# Redesigning a nanobody against the ribonuclease P protein

The target is the protein component of bacterial ribonuclease P, the enzyme that trims precursor transfer RNAs. The site spans strands, loops and parts of helices, mixing charged and nonpolar surface.

Target: MTKTPLMLRAAKDFAALQHSDRSRSDRLLVARFVSNGLDRTRFGISTGRRVGGAVVRNRIRRRVREGLRALVPRFVPGWDVLLVVRPASSTASQAELAQALERLLHKGGALQGEGIPR

Starting nanobody: QVQLQESGGGLVQAGGSLRLSCAASGSISGLIFMDWDRQAPGKQRELVATIFDDGRIDYADSVKGRFTISRDNAKNTVYLQMNSLKPEDTAVYYCNAALRISRNRAKRYWGQGTQVTVSS

Predicted structure:
Amino acid sequence: MTKTPLMLRAAKDFAALQHSDRSRSDRLLVARFVSNGLDRTRFGISTGRRVGGAVVRNRIRRRVREGLRALVPRFVPGWDVLLVVRPASSTASQAELAQALERLLHKGGALQGEGIPR
Amino acid sequence: QVQLQESGGGLVQAGGSLRLSCAASGSISGLIFMDWDRQAPGKQRELVATIFDDGRIDYADSVKGRFTISRDNAKNTVYLQMNSLKPEDTAVYYCNAALRISRNRAKRYWGQGTQVTVSS
């Protein structure tokens, strides 16, 4: 698994996701989806101050990116996805975080293959 | 390969109705979902409605109660019934499909778009 998930950069792309009507959530994350018309899927990661201080927030962003790396082969192209980290993620195991990513992306149509049932 | 052909767009007065069709040619084996997006000039592409292969349906809040997505499996065609149209529904409407190509690969196919114009 050498591939890295593509990350959103432009402010307009984040703005589009703030108003997205497709949202899926659980205890750890909220995922918002917008179709981007591209042949690839891109991700943004949002952490709020309720998640923790800067060190904690940077650590959870890294953990989320690592969880996404395992899923890269299964991404359905054409999505921009905003992952909003909820405070419970700061104390979740990496396995719990990975399962949340897989479940929410599958339910939103951004992940192909067998998902983890609820 | 899958080719998608939209039809049914046009000009309609506010309060009117249109029915869009998206016919898929070729194999749709491995279908994950089919959906409709729209894009108005100068605006971001917006998800309108999705029908998943397992029967789940999702709508944008702005069209709930007015638009209905449906699928005719025999014809490999997806429809978007648009009622109570408003000027803000004016856009190019795009059909697309997501298919599982292999265990580790999915692909999306896009139609060319059909213009919907709602006059006030």

All structures and binding changes here are computed, not measured. Numbering runs sequentially along each chain, not by an antibody scheme. Each design is compared with the baseline, the best design so far.

## Design 1

With D to A at position 35 and F to W at position 52, does the nanobody bind more or less tightly than the baseline?

Prediction: much less tightly. In the baseline, binder D35 in CDR1 grazes target W79, and F52 in CDR2 rests on target G109. The variant cannot be placed reliably, and neither change can be blamed alone.

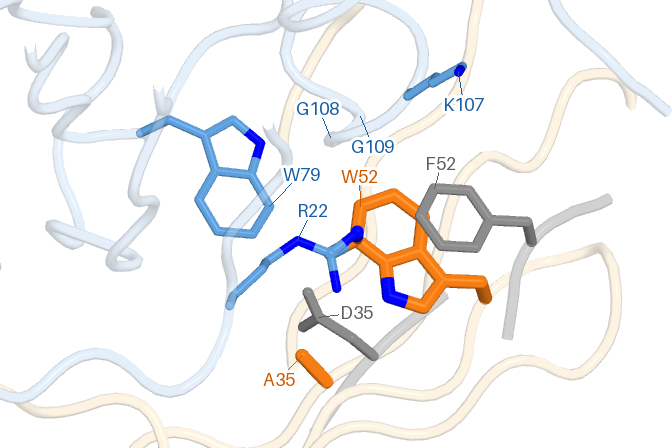
Changes to W52 and A35 near target W79 and G109, with old side chains gray, new ones orange and target residues blue. Throughout, dashed lines are the polar contacts of just the one model drawn; the text counts only contacts that most of the models share.

## Design 2

Is D to N at position 58 affinity-enhancing, affinity-reducing or neutral?

Prediction: strongly affinity-reducing. Binder D58 in CDR2 forms salt bridges with target R22 and R24. N is similar in size but neutral, and no convincing complex emerges, suggesting that the charge matters.

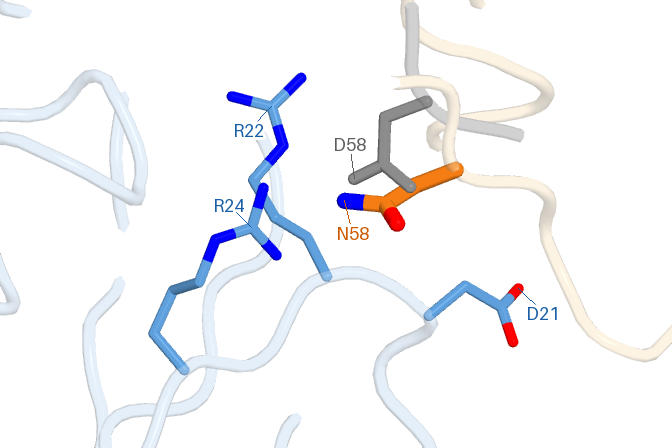
The change to N58, near target R22 and R24.

## Design 3

Would D to N at position 58, A to S at position 106 and K to F at position 107 hurt binding?

Prediction: yes, badly. In CDR3, A106 sits against target V76 and binder K107 brushes target P77. The variant has no dependable pose, which losing the charge at 58 could explain by itself.

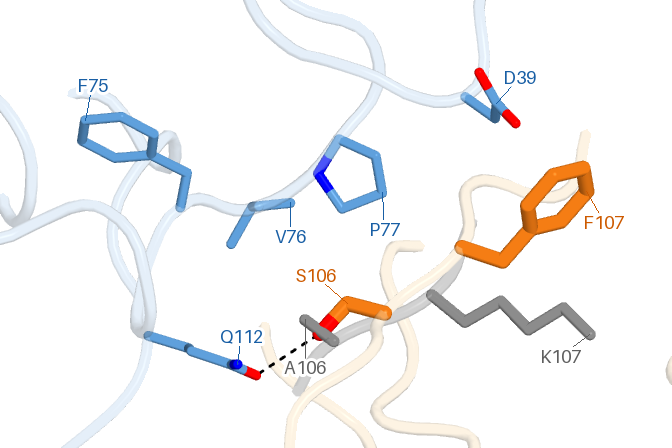
Changes to S106 and F107, near target V76 and P77.

## Design 4

Does the design with N to Y at position 104 and A to L at position 106 bind better or worse?

Prediction: worse. The original residues lie against target P73 and V76, respectively. Larger replacements may crowd this stretch, though their placement is uncertain.

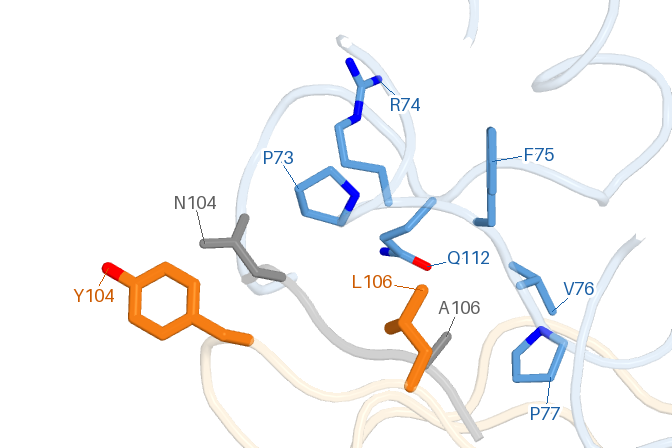
Changes to Y104 and L106, near target P73 and V76.

## Design 5

How do F to Y at position 33, N to S at position 104 and R to Y at position 105 affect affinity?

Prediction: a large reduction. Binder F33 in CDR1 nestles among target V76, W79 and G109, while binder N104 and, faintly, R105 meet target P73. An added hydroxyl may suit the nonpolar patch poorly, but no reliable pose or isolated change confirms this.

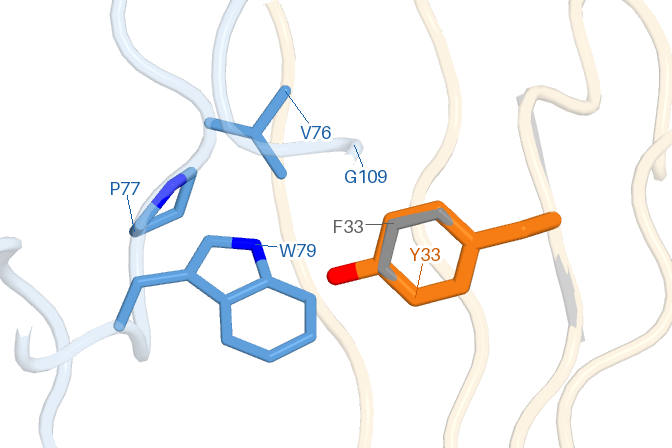
The change to Y33, overlaid on the baseline pose near target V76, W79 and G109.

## Design 6

Would D to T at position 35, F to N at position 52 and R to L at position 105 weaken binding?

Prediction: yes, severely. Binder D35 and R105 make only glancing contacts, so losing the F52 ring against target G109 is a plausible cause. The new contacts are unresolved.

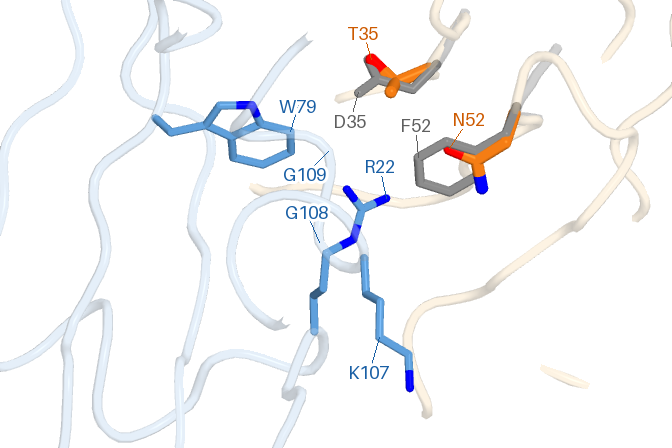
Changes to N52 and T35, overlaid on the baseline pose near target W79 and G109.

## Design 7

Is R to S at position 100 better or worse for binding?

Prediction: better. The smaller CDR3 residue still hydrogen-bonds to target Q112 without pressing against it. Elsewhere, binder E46 no longer sits near the like-charged target D21, which may outweigh lost contacts with target A16 and S35. This becomes the baseline.

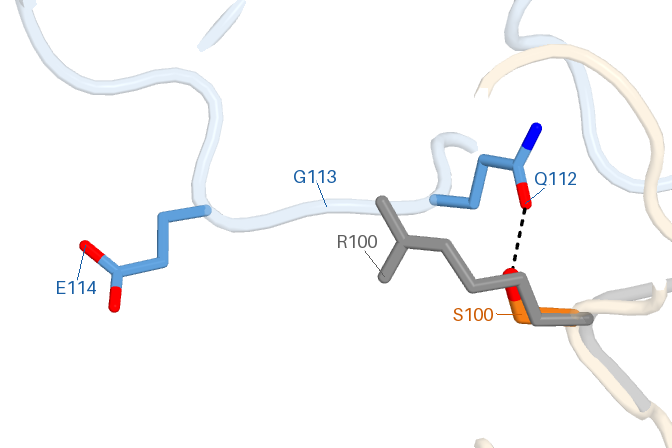
The change to S100, near target Q112.

## Design 8

Does K to W at position 107 enhance affinity, reduce it or neither?

Prediction: roughly neutral. Both side chains skim target P77, and W also skims target D39, suggesting a peripheral position. The baseline stays.

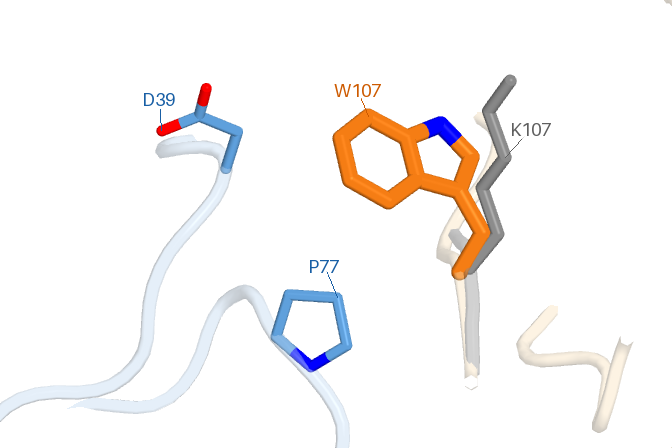
The change to W107, near target D39 and P77.

## Design 9

Would F to Y at position 52, D to L at position 58 and R to K at position 103 hurt?

Prediction: yes, considerably. Binder Y52 gains hydrogen bonds to target R22 and R24, but L58 loses the salt bridges to them, and K103 loses a backbone hydrogen bond to target Q112. Given design 2, the missing charge is the likeliest cause.

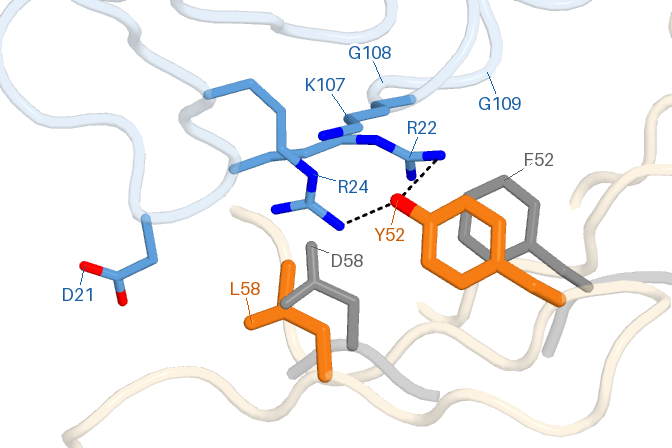
Changes to Y52 and L58, near target R22 and R24.

## Design 10

Does binding improve or drop with R to L at position 103, N to Y at position 104 and R to W at position 105?

Prediction: it drops. Binder position 103 loses its backbone hydrogen bond to target Q112. The new rings seem to offer little in return, since Y104 merely keeps the contact with target P73 and W105 remains marginal.

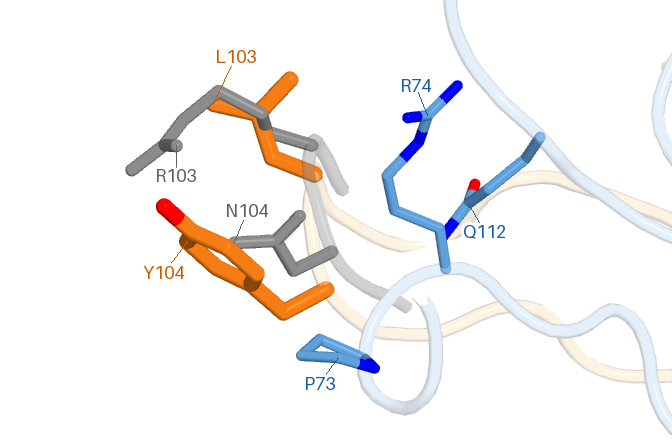
Changes to L103 and Y104, near target P73 and Q112.

## Design 11

Is F to W at position 52, alone, enhancing, reducing or neutral?

Prediction: affinity-enhancing. The larger ring keeps target G108 and G109 and also reaches R22. That broader coverage may help, although contacts shift around it, with binder D35 replacing D58 as the salt-bridge partner of R22. W52 is carried forward.

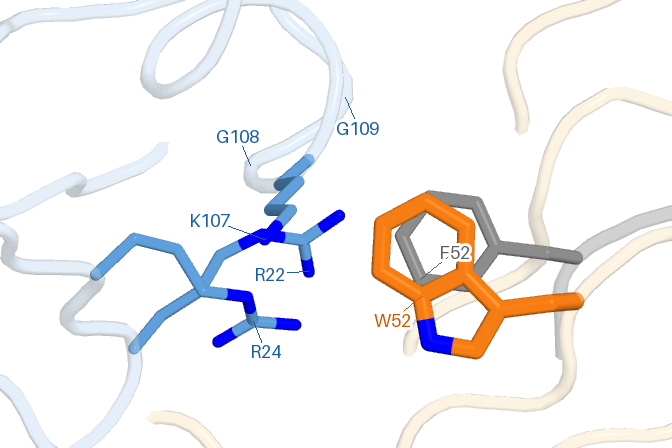
The change to W52, near target R22, G108 and G109.

## Design 12

Would R to M at position 108 hurt binding?

Prediction: yes, greatly. Binder R108 in CDR3 lies along target V76 through W79, hydrogen-bonding to target S35 and the backbone of P77 and G78. M cannot donate those bonds, which probably explains why no clear pose remains.

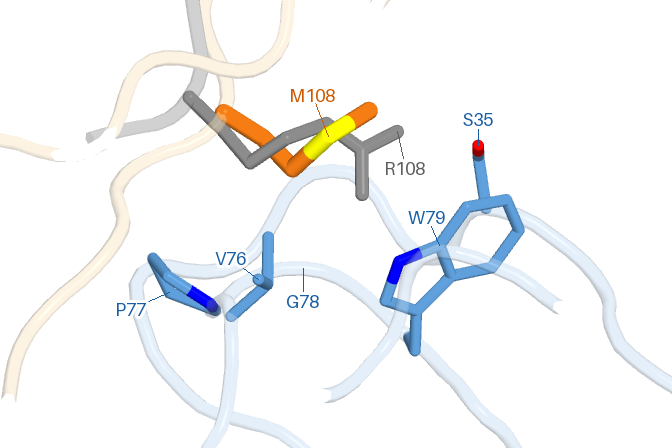
The change to M108, overlaid on the baseline pose near target S35 and W79.

## Design 13

Does the design with A to K at position 106 bind better or worse?

Prediction: far worse. The binder's small methyl group fits against target V76. A long, charged side chain probably does not, and the variant finds no credible placement.

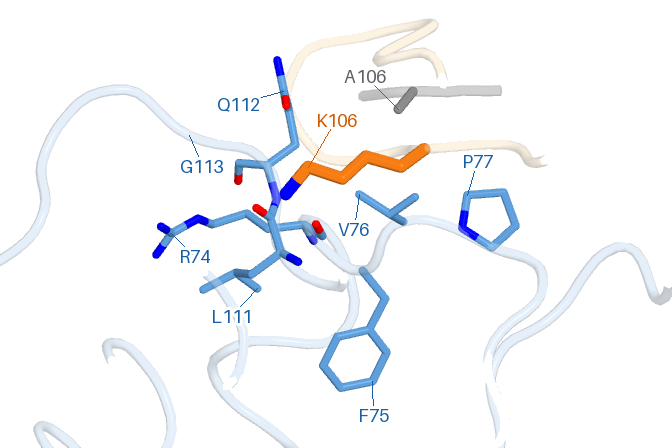
The change to K106, overlaid on the baseline pose near target V76.

## Design 14

What do D to A at position 35 and R to H at position 105 do to affinity?

Prediction: they enhance it. Binder A35 gives up the salt bridge to target R22, while H105 gains a backbone hydrogen bond to target Q112. Framework D37 and L47 pick up target S35 and W79, respectively. Both changes join the baseline, which now includes the pair that fares poorly in design 1, so context appears to matter.

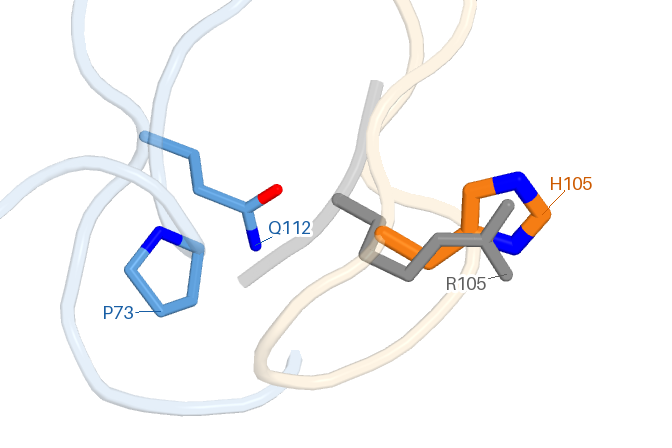
The change to H105, near target P73 and Q112.

## Design 15

Would S to N at position 102, with A to L at position 106, weaken binding?

Prediction: yes, sharply. Both original residues make backbone hydrogen bonds to target Q112, and A106 also fits against target V76. The new pose is uncertain, but crowding at 106 would match earlier results.

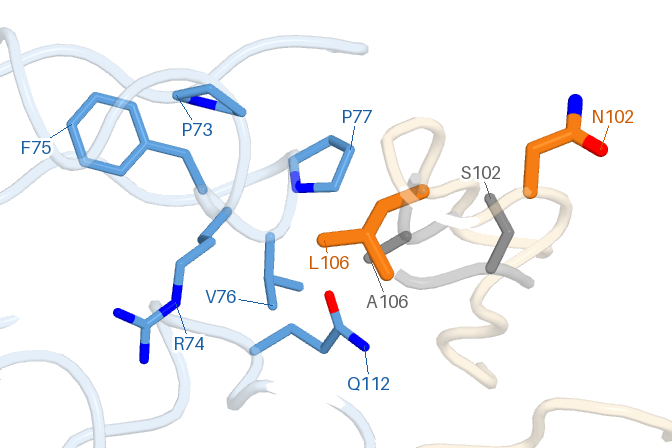
Changes to N102 and L106, near target V76 and Q112.

## Design 16

Does binding improve or drop with D to E at position 58, S to N at position 100 and S to A at position 102?

Prediction: it improves. Binder E58 bridges target R22 as well as R24, perhaps through its longer reach. N100 trades target P117 for I116, and both N100 and A102 retain hydrogen bonds to target Q112. All three are kept, with no way to divide the credit.

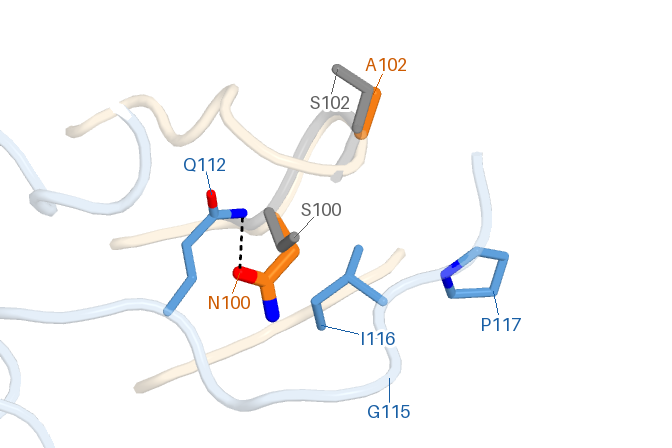
Changes to N100 and A102, near target Q112 and I116.

## Design 17

Is R to H at position 108 enhancing, reducing or neutral?

Prediction: strongly affinity-reducing. H can form hydrogen bonds but is probably too short to span target S35, P77 and G78 as R does. No trustworthy pose results.

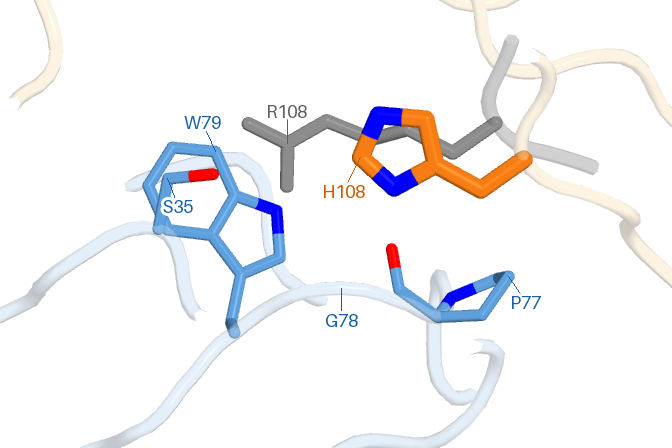
The change to H108, near target S35, P77 and G78.

## Design 18

Would R to V at position 108 hurt binding?

Prediction: yes, heavily. Short, nonpolar V cannot supply the side-chain hydrogen bonds to target S35, P77 and G78, a likely reason the complex is again poorly defined.

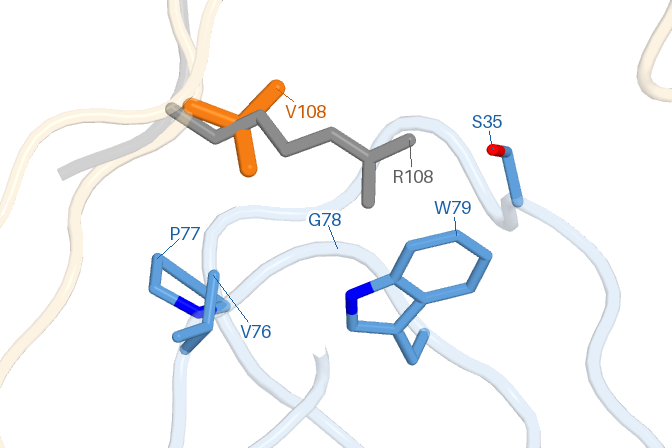
The change to V108, overlaid on the baseline pose near target S35 and G78.

## What this target wants

Design 16 is the best overall, with a confidently modelled interface and far better predicted binding than the start.

Final nanobody: QVQLQESGGGLVQAGGSLRLSCAASGSISGLIFMAWDRQAPGKQRELVATIWDDGRIEYADSVKGRFTISRDNAKNTVYLQMNSLKPEDTAVYYCNAALNIARNHAKRYWGQGTQVTVSS

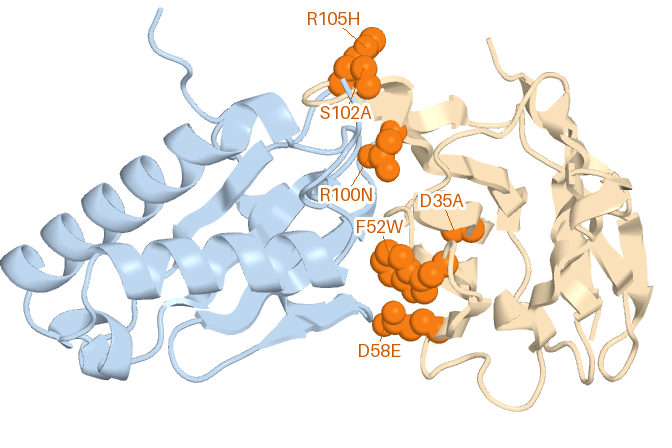
The final complex, with the target pale blue, the binder pale orange and changed side chains as orange spheres.

The predictions favor an acidic residue at binder position 58, facing target R22 and R24, and R at 108, bonding to target S35 and the P77–G78 backbone. They favor a broad W ring at 52 over target R22 and G109, and a small A at 106 against target V76.

Binder F33 covers target W79 in the model, though it is never tested alone. CDR3 holds target Q112 largely through backbone hydrogen bonds, with a compact polar residue preferred at 100.

The changes to avoid, by these predictions, are neutralizing position 58, replacing R108 and enlarging A106. Extra aromatic bulk at binder positions 104, 105 and 107 shows no computed benefit in the designs tried.